# Shaping an antibody around a loop histidine

A histidine sits in a loop of the target, a carboxypeptidase regulatory-like domain-containing protein from Chitinophagia. Its ring can donate or accept hydrogen bonds and offers a flat face for packing. The surrounding site mixes acidic side chains, glycines and nonpolar patches.

Target sequence: MSIISKGIALLSMSAMLMFTACETVGGKGGNATLKVTPQHHGDNIDSCTIYIKYNVQDKPSTYDEQVKCVMENGKPVATFTNLNKGNYYVYGKGWDPGIEQEVEGGIPYTITEETTKEITVPVTETGH

Starting antibody Fv: VH: QVQLQQSDAELVKPGASVKISCKASGYNFTKFKYHWAKQKPEQGLEWIGYIYLGKGTIKYNEKFKGKATLTADKSSSTAYMQLNSLTSEDSAVYFCKRDDLAHWGQGTTLTVSS VL: DIQMTQSPASLSVSVGETVTITCRASENIYNMLAWYQQKQGKSPQLLVYAASRLADGVPSRFSGSGSGTQYSLKINSLQSEDFGSYYCQHLFKLPLTFGGGTRLEIK

Predicted starting complex, target first:
Amino acid sequence: MSIISKGIALLSMSAMLMFTACETVGGKGGNATLKVTPQHHGDNIDSCTIYIKYNVQDKPSTYDEQVKCVMENGKPVATFTNLNKGNYYVYGKGWDPGIEQEVEGGIPYTITEETTKEITVPVTETGH
Amino acid sequence: QVQLQQSDAELVKPGASVKISCKASGYNFTKFKYHWAKQKPEQGLEWIGYIYLGKGTIKYNEKFKGKATLTADKSSSTAYMQLNSLTSEDSAVYFCKRDDLAHWGQGTTLTVSS
Amino acid sequence: DIQMTQSPASLSVSVGETVTITCRASENIYNMLAWYQQKQGKSPQLLVYAASRLADGVPSRFSGSGSGTQYSLKINSLQSEDFGSYYCQHLFKLPLTFGGGTRLEIK
């Protein structure tokens, strides 16, 4: 009787923890994949690094992870894997040879499904 | 200094074609992306498309596919826009500009009249 | 395609007044918006890029603001040389559409 009672309590605590682990807390540990392509004026920026910050929707001063874009099927892509559902800020910084300038920009993004999503991050030049 | 000089105003008949030029000076023409826009007197600006010499790509607003053809001649540092099968709806001022948004040609007035 | 709704279409004001011109995008354009001034018979001139960044040589009485789908150009202490037409353009994705324009007339 006591062994079965301990087993039931442990299972209930594990189920509660599994339920709370499905809450919208951004970061690693989930099954979402985010593929990010930077663009300037509707054109891909091949030389770019993408940064993400967990659990924010405004531009942060620091980032949690960065990935350099690599060419996939003719477009630059940074891939972030094992993400939870939740809120993120997605930022790109790179070089646009078509205007010979550094470009940067970012958007908030919310992951609502544990699937692979492709998004664009718009970037813009830093001077005129 | 960066400069874009467009060809002179054109007066043409319906059904004809015209080729508007945009000559660049003061910089390395071959790296840049060049946009074209249309402006009718009573209407605002419409984006036509761009030609990106550095990547060798051309993109059009769907509205202008078949109407406009964008080309460039690197040896003369000149971008071109050809407009086909002209009608009175094509009468407008046409601008070229660099992708940095700050450098525009002076505009080319096209009048299509019978 | 993203539609840009610009207002007002025209405005008649006196020197020294403050004016605000607005553009509404049909979807989020993430501050990828430029403002231009165009004098009659001339090409457009860049005033603002990235919604709020002032282009070089533009007087500080001009400012841009906004986010999401709502953007504004403000002209403080209007000068006689500010008359003409103003256009917004989104630069988020193709096609890169313009607003319908605002004609600013000085009384």

Numbering is sequential along each chain. Binder residues carry the label VH or VL; unlabelled residues, including that histidine, His41, belong to the target. Each design is compared with the baseline, the best design so far. All structures and effects on binding are computed, and nothing has been measured.

## 1. VL Phe92His

VL Phe92, in CDR-L3, rests against Pro122. Binding with VL Phe92His is predicted to worsen sharply.

The histidine only grazes Gln39, Gly42 and Thr120. Aromatic rings pair well with proline, and the smaller, more polar imidazole probably cannot sustain that pairing here. The phenylalanine stays.

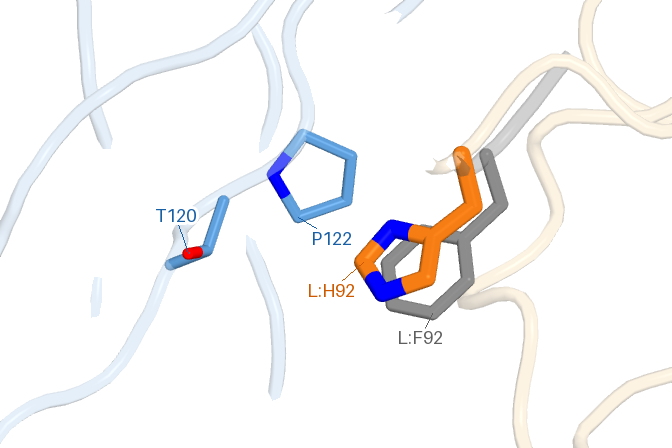
VL Phe92His, with the old side chain in gray, the new one in orange, and target Thr120 and Pro122 in blue. Here and below, any dashes link polar atoms that lie close in one sampled model; the description keeps to bonds found in a majority of the models.

## 2. VH Tyr52Glu

VH Tyr52, in CDR-H2, lies against Asp43 and Gly98 and hydrogen-bonds to the Gly98 backbone. Assuming the binder acquires VH Tyr52Glu, the complex is expected to be far less stable.

Glutamate still touches Gly98, but loses the hydrogen bond and brings negative charge close to Asp43. The salt bridge from VH Lys31 to Glu100 also disappears. Repulsion likely compounds the loss of the ring, and the mutation is dropped.

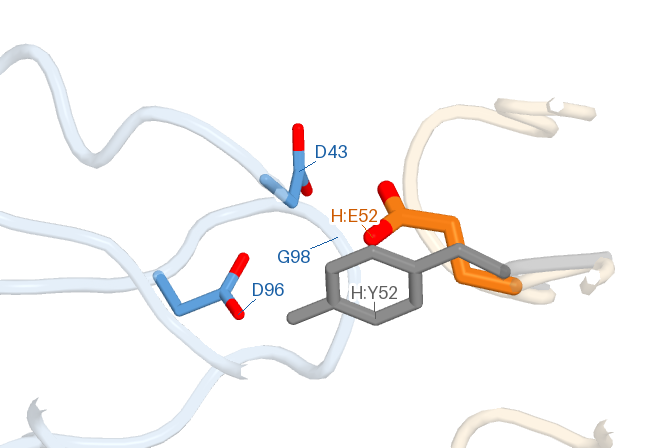
VH Tyr52Glu near target Asp43, Asp96 and Gly98, with the old binder laid onto the new pose.

## 3. VL Met32Tyr

VL Met32, in CDR-L1, covers Pro122, Val123 and Thr124. Were the binder to take on VL Met32Tyr, the predicted result would be an improvement in binding.

Tyrosine preserves that packing and adds hydrogen bonds to the backbones of Gly106 and Pro122. Elsewhere, VH Lys33 and VH Tyr50 gain bonds to the backbones of His40 and His41, respectively, while CDR-H3 gives up some contact with His41. The likely advantage is a rigid ring that covers the surface while presenting a hydroxyl to the main chain. This design becomes the baseline.

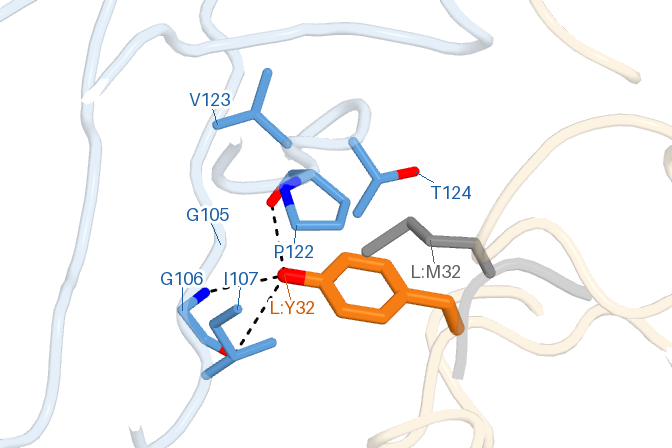
VL Met32Tyr with target Gly105 to Ile107 and Pro122 to Thr124.

## 4. VH Lys55Ala + VL Tyr32Arg

VH Lys55, in CDR-H2, forms salt bridges with Asp43 and Asp46 and bonds to the Asn44 backbone. VL Tyr32 makes the contacts just described. With VH Lys55Ala + VL Tyr32Arg, predicted affinity for the target is greatly worsened.

The binder can no longer be placed reliably, so its new contacts are unknown. Alanine cannot pair with the acids, and arginine lacks tyrosine's ring; either change, or both, could be responsible. Neither is kept.

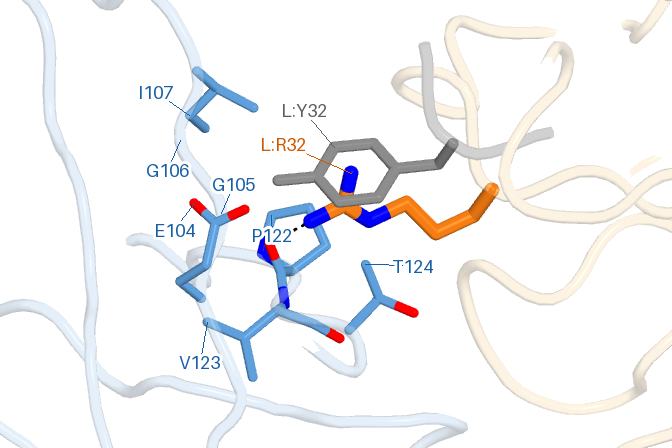
VL Tyr32Arg with target Glu104 to Ile107 and Pro122 to Thr124.

## 5. VL Leu94Tyr

VL Leu94, in CDR-L3, sits against His41 and Gly42. The VL Leu94Tyr variant shows a large loss in computed affinity.

Its binding geometry is too uncertain to interpret. One possibility is that the longer, rigid tyrosine does not fit so close to the histidine loop. Leucine remains.

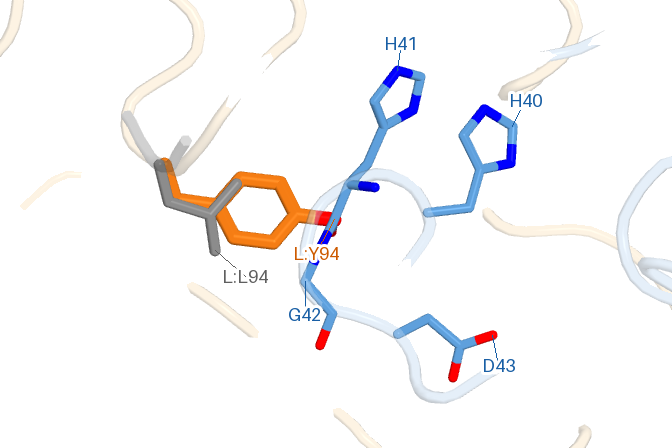
VL Leu94Tyr, laid onto the earlier design's pose, beside target His40, His41, Gly42 and Asp43.

## 6. VL Arg53Lys

VL Arg53, in CDR-L2, forms a salt bridge with Glu104 but also lies near the positive Lys59. Binding with VL Arg53Lys is predicted to hold.

Lysine keeps the bridge without the close approach to Lys59. Either positive side chain apparently serves Glu104, and the baseline keeps its arginine.

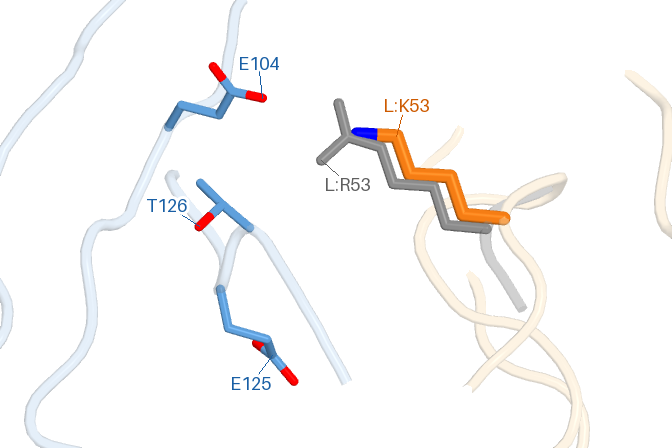
VL Arg53Lys with target Glu104, Glu125 and Thr126.

## 7. VH His35Thr

VH His35, in CDR-H1, makes only glancing contact with His41. Assuming the binder acquires VH His35Thr, the modelled complex will be more stable.

Threonine has no persistent contact with the target, so its own interactions do not explain the gain. Its neighbours change, however. VH Lys33 gains a hydrogen bond to His40 and settles against Gly98, bonding backbone to backbone. VH Asp99 loses contact with His40 and Ile99 but escapes the like charge of Asp96. The smaller residue may let nearby loops seat better. The mutation is carried forward.

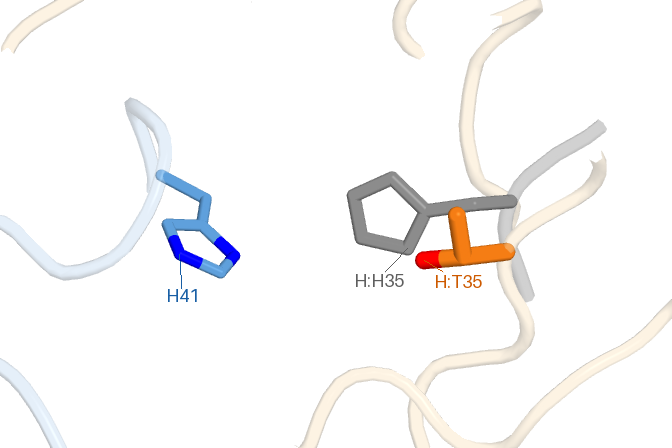
VH His35Thr with target His41.

## 8. VL Tyr30His

VL Tyr30, in CDR-L1, leans on Ile107 and Pro108. Were the binder to take on VL Tyr30His, we would expect essentially no change in binding.

Histidine covers the same residues, although VH Lys33 loses its bond to His40. A smaller ring seems sufficient on this strand. With no clear gain, tyrosine stays.

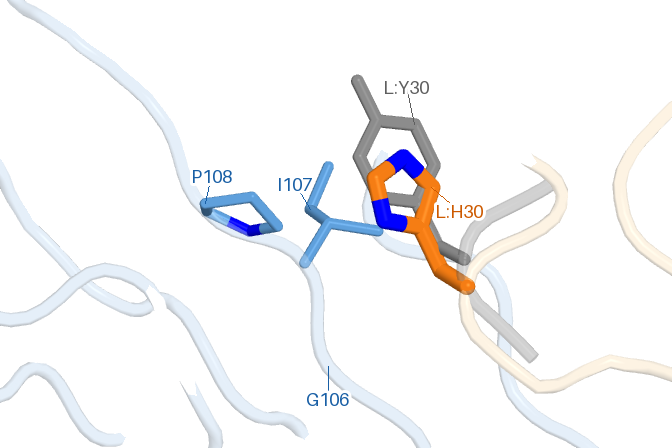
VL Tyr30His with target Gly106, Ile107 and Pro108.

## 9. VL Tyr30Arg

The baseline again offers VL Tyr30 against Ile107 and Pro108. Modelled against the target, the VL Tyr30Arg variant suffers a large loss in affinity.

No dependable arrangement of the complex emerges. Since tyrosine and histidine both serve here, this nonpolar patch plausibly prefers a ring to a long, charged chain. The baseline is unchanged.

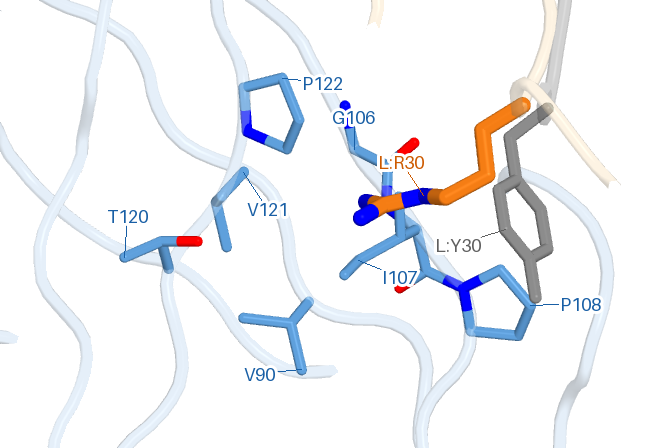
VL Tyr30Arg, laid onto the earlier design's pose, near target Gly106 to Pro108 and Thr120 to Pro122.

## 10. VL Phe92Asn

VL Phe92 still lies against Pro122. With VL Phe92Asn, computed affinity for the target is worsened.

Asparagine scarcely reaches the proline. VL Tyr32 picks up contact with Thr124, while VH Lys33 loses its packing against Asp43. As with histidine at this position, a smaller polar group seems a poor substitute for a broad hydrophobic face. Phenylalanine is retained.

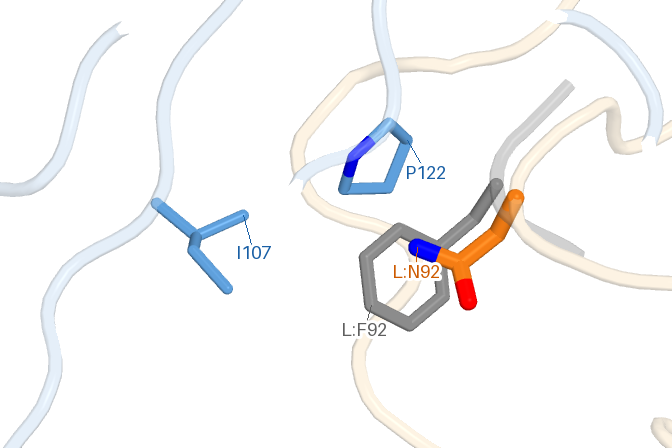
VL Phe92Asn with target Ile107 and Pro122.

## 11. VL Arg53Lys + VL Leu91Asp

VL Arg53 pairs with Glu104, and VL Leu91, in CDR-L3, touches His41. Binding with VL Arg53Lys + VL Leu91Asp is predicted to improve.

Lysine maintains the salt bridge. Aspartate stays against His41 and adds hydrogen bonds to it and to Thr124, despite approaching the negative Glu125. Meanwhile, VH Lys33 loses its bond to His40, and VL Tyr49 its contact with Gly127.

Because the lysine alone is neutral in design 6, the aspartate's bonds are the likelier source of the gain, though aspartate is not tested alone. Both mutations enter the baseline.

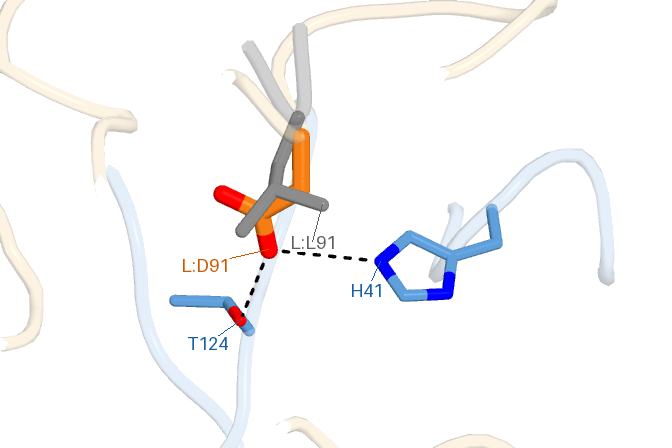
VL Leu91Asp with target His41 and Thr124.

## 12. VL Ala55His

VL Ala55, in CDR-L2, just brushes the target's last residue, His128. Assuming the binder acquires VL Ala55His, the complex is predicted to be about as stable as before.

The new ring lies against His128, and VL Tyr32 gains contact with Thr124. Chain ends are often mobile, which may explain why extra packing here earns nothing clear. Alanine stays.

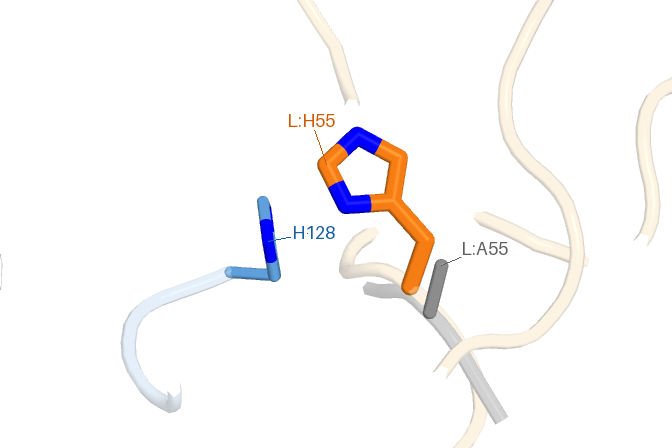
VL Ala55His with target His128.

## 13. VH Tyr50His

VH Tyr50, in CDR-H2, touches His41 and hydrogen-bonds to its backbone. Were the binder to take on VH Tyr50His, the computed result would be no appreciable change in binding.

Histidine still touches His41 but bonds to Asp43 instead. VH Lys55 switches its salt bridge from Asp43 to Asp46, and VH Lys33 trades packing against Asp43 for bonds to His40. These exchanges appear to cancel, and the mutation is not adopted.

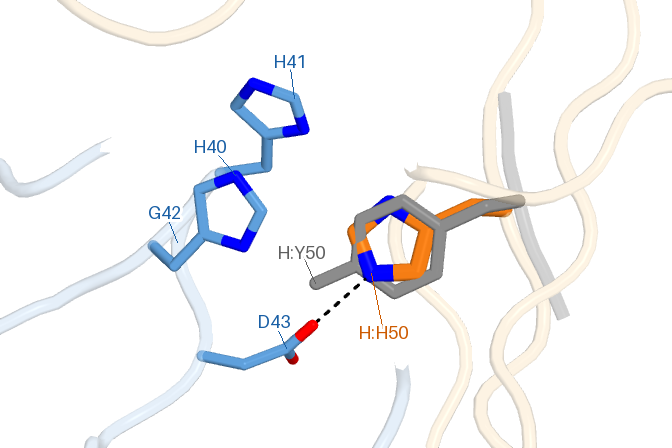
VH Tyr50His with target His40, His41, Gly42 and Asp43.

## 14. VL Tyr32Ala

VL Tyr32 now covers Gly105, Pro122 and Val123 while bonding to the Gly106 and Pro122 backbones. With VL Tyr32Ala, predicted affinity for the target falls.

Alanine makes no lasting contact, and VL Asp91 loses its bond to His41. VL Tyr49 gains contacts with Gly127 and His128, apparently without making up the difference. This fits design 3: the position seems to reward both reach and backbone bonding. Tyrosine is kept.

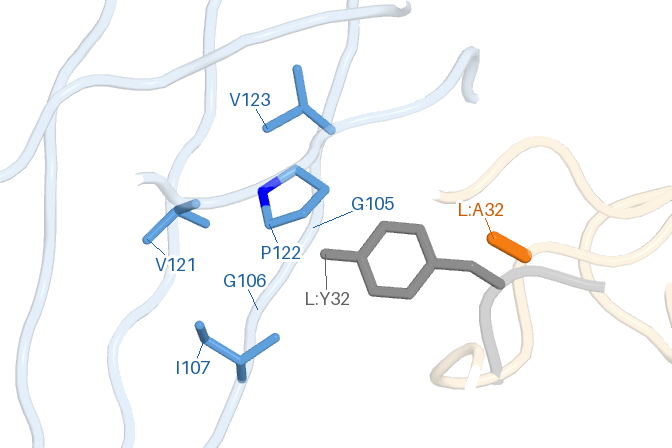
VL Tyr32Ala with target Gly105 to Ile107 and Val121 to Val123.

## 15. VH Asp99Arg

VH Asp99, in CDR-H3, touches His41 and hydrogen-bonds to it. The VH Asp99Arg variant shows essentially no change in modelled affinity.

Arginine lies along Ile99, Gln101 and Glu125, while neighbouring VH Asp100 leaves Ile99 and takes over the contacts with His41. VL Asp91 also ceases to crowd Glu125. The charge reversal is probably tolerated because another aspartate fills the vacated role. The baseline stands.

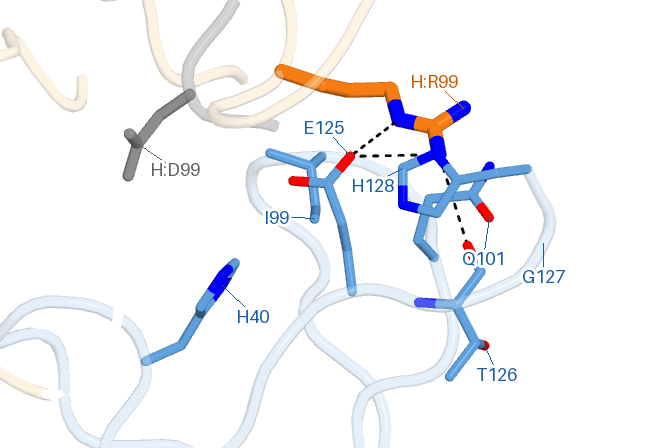
VH Asp99Arg with target residues including Ile99, Gln101 and Glu125.

## The resulting antibody

The best overall is design 11, carrying VH His35Thr + VL Met32Tyr + VL Arg53Lys + VL Leu91Asp. It is predicted to bind far better than the starting antibody, and its interface is modelled with confidence.

Final sequence: VH: QVQLQQSDAELVKPGASVKISCKASGYNFTKFKYTWAKQKPEQGLEWIGYIYLGKGTIKYNEKFKGKATLTADKSSSTAYMQLNSLTSEDSAVYFCKRDDLAHWGQGTTLTVSS VL: DIQMTQSPASLSVSVGETVTITCRASENIYNYLAWYQQKQGKSPQLLVYAASKLADGVPSRFSGSGSGTQYSLKINSLQSEDFGSYYCQHDFKLPLTFGGGTRLEIK

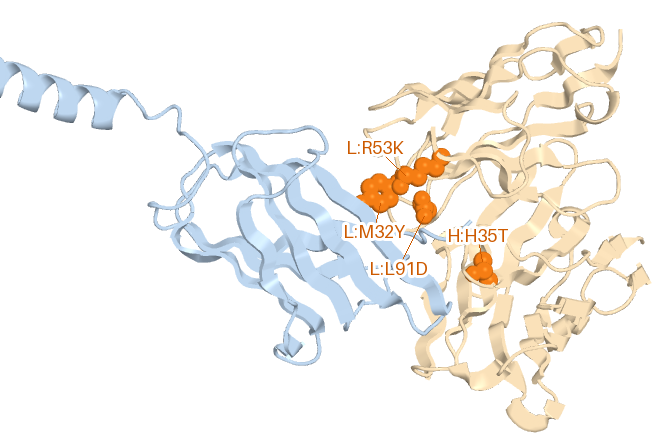
The final complex, with the target in pale blue, the binder in pale orange, and side chains that differ from the start as orange spheres.

## What this target wants

The predictions favor surrounding His41 with both packing and polar partners. VH Tyr50, VL Leu94 and VL Leu96 lie against it, while VL Asp91 and a CDR-H3 aspartate supply hydrogen bonds. Nearby, threonine is preferred to histidine at VH 35, probably for indirect reasons.

Around Ile107 and Pro122, they favor rings: tyrosine at VL 32 to reach the target's backbone, phenylalanine at VL 92, and tyrosine or histidine at VL 30. The target's acids are met by positive side chains, with VH Lys33 and VH Lys55 at Asp43 and either lysine or arginine at VL 53 for Glu104.

They disfavor an acid in place of VH Tyr52, smaller polar residues at VL 92, arginine at VL 30, alanine at VL 32 and tyrosine at VL 94. Extra packing at the target's tail brings no clear predicted benefit; the more promising additions are hydrogen bonds that preserve existing packing.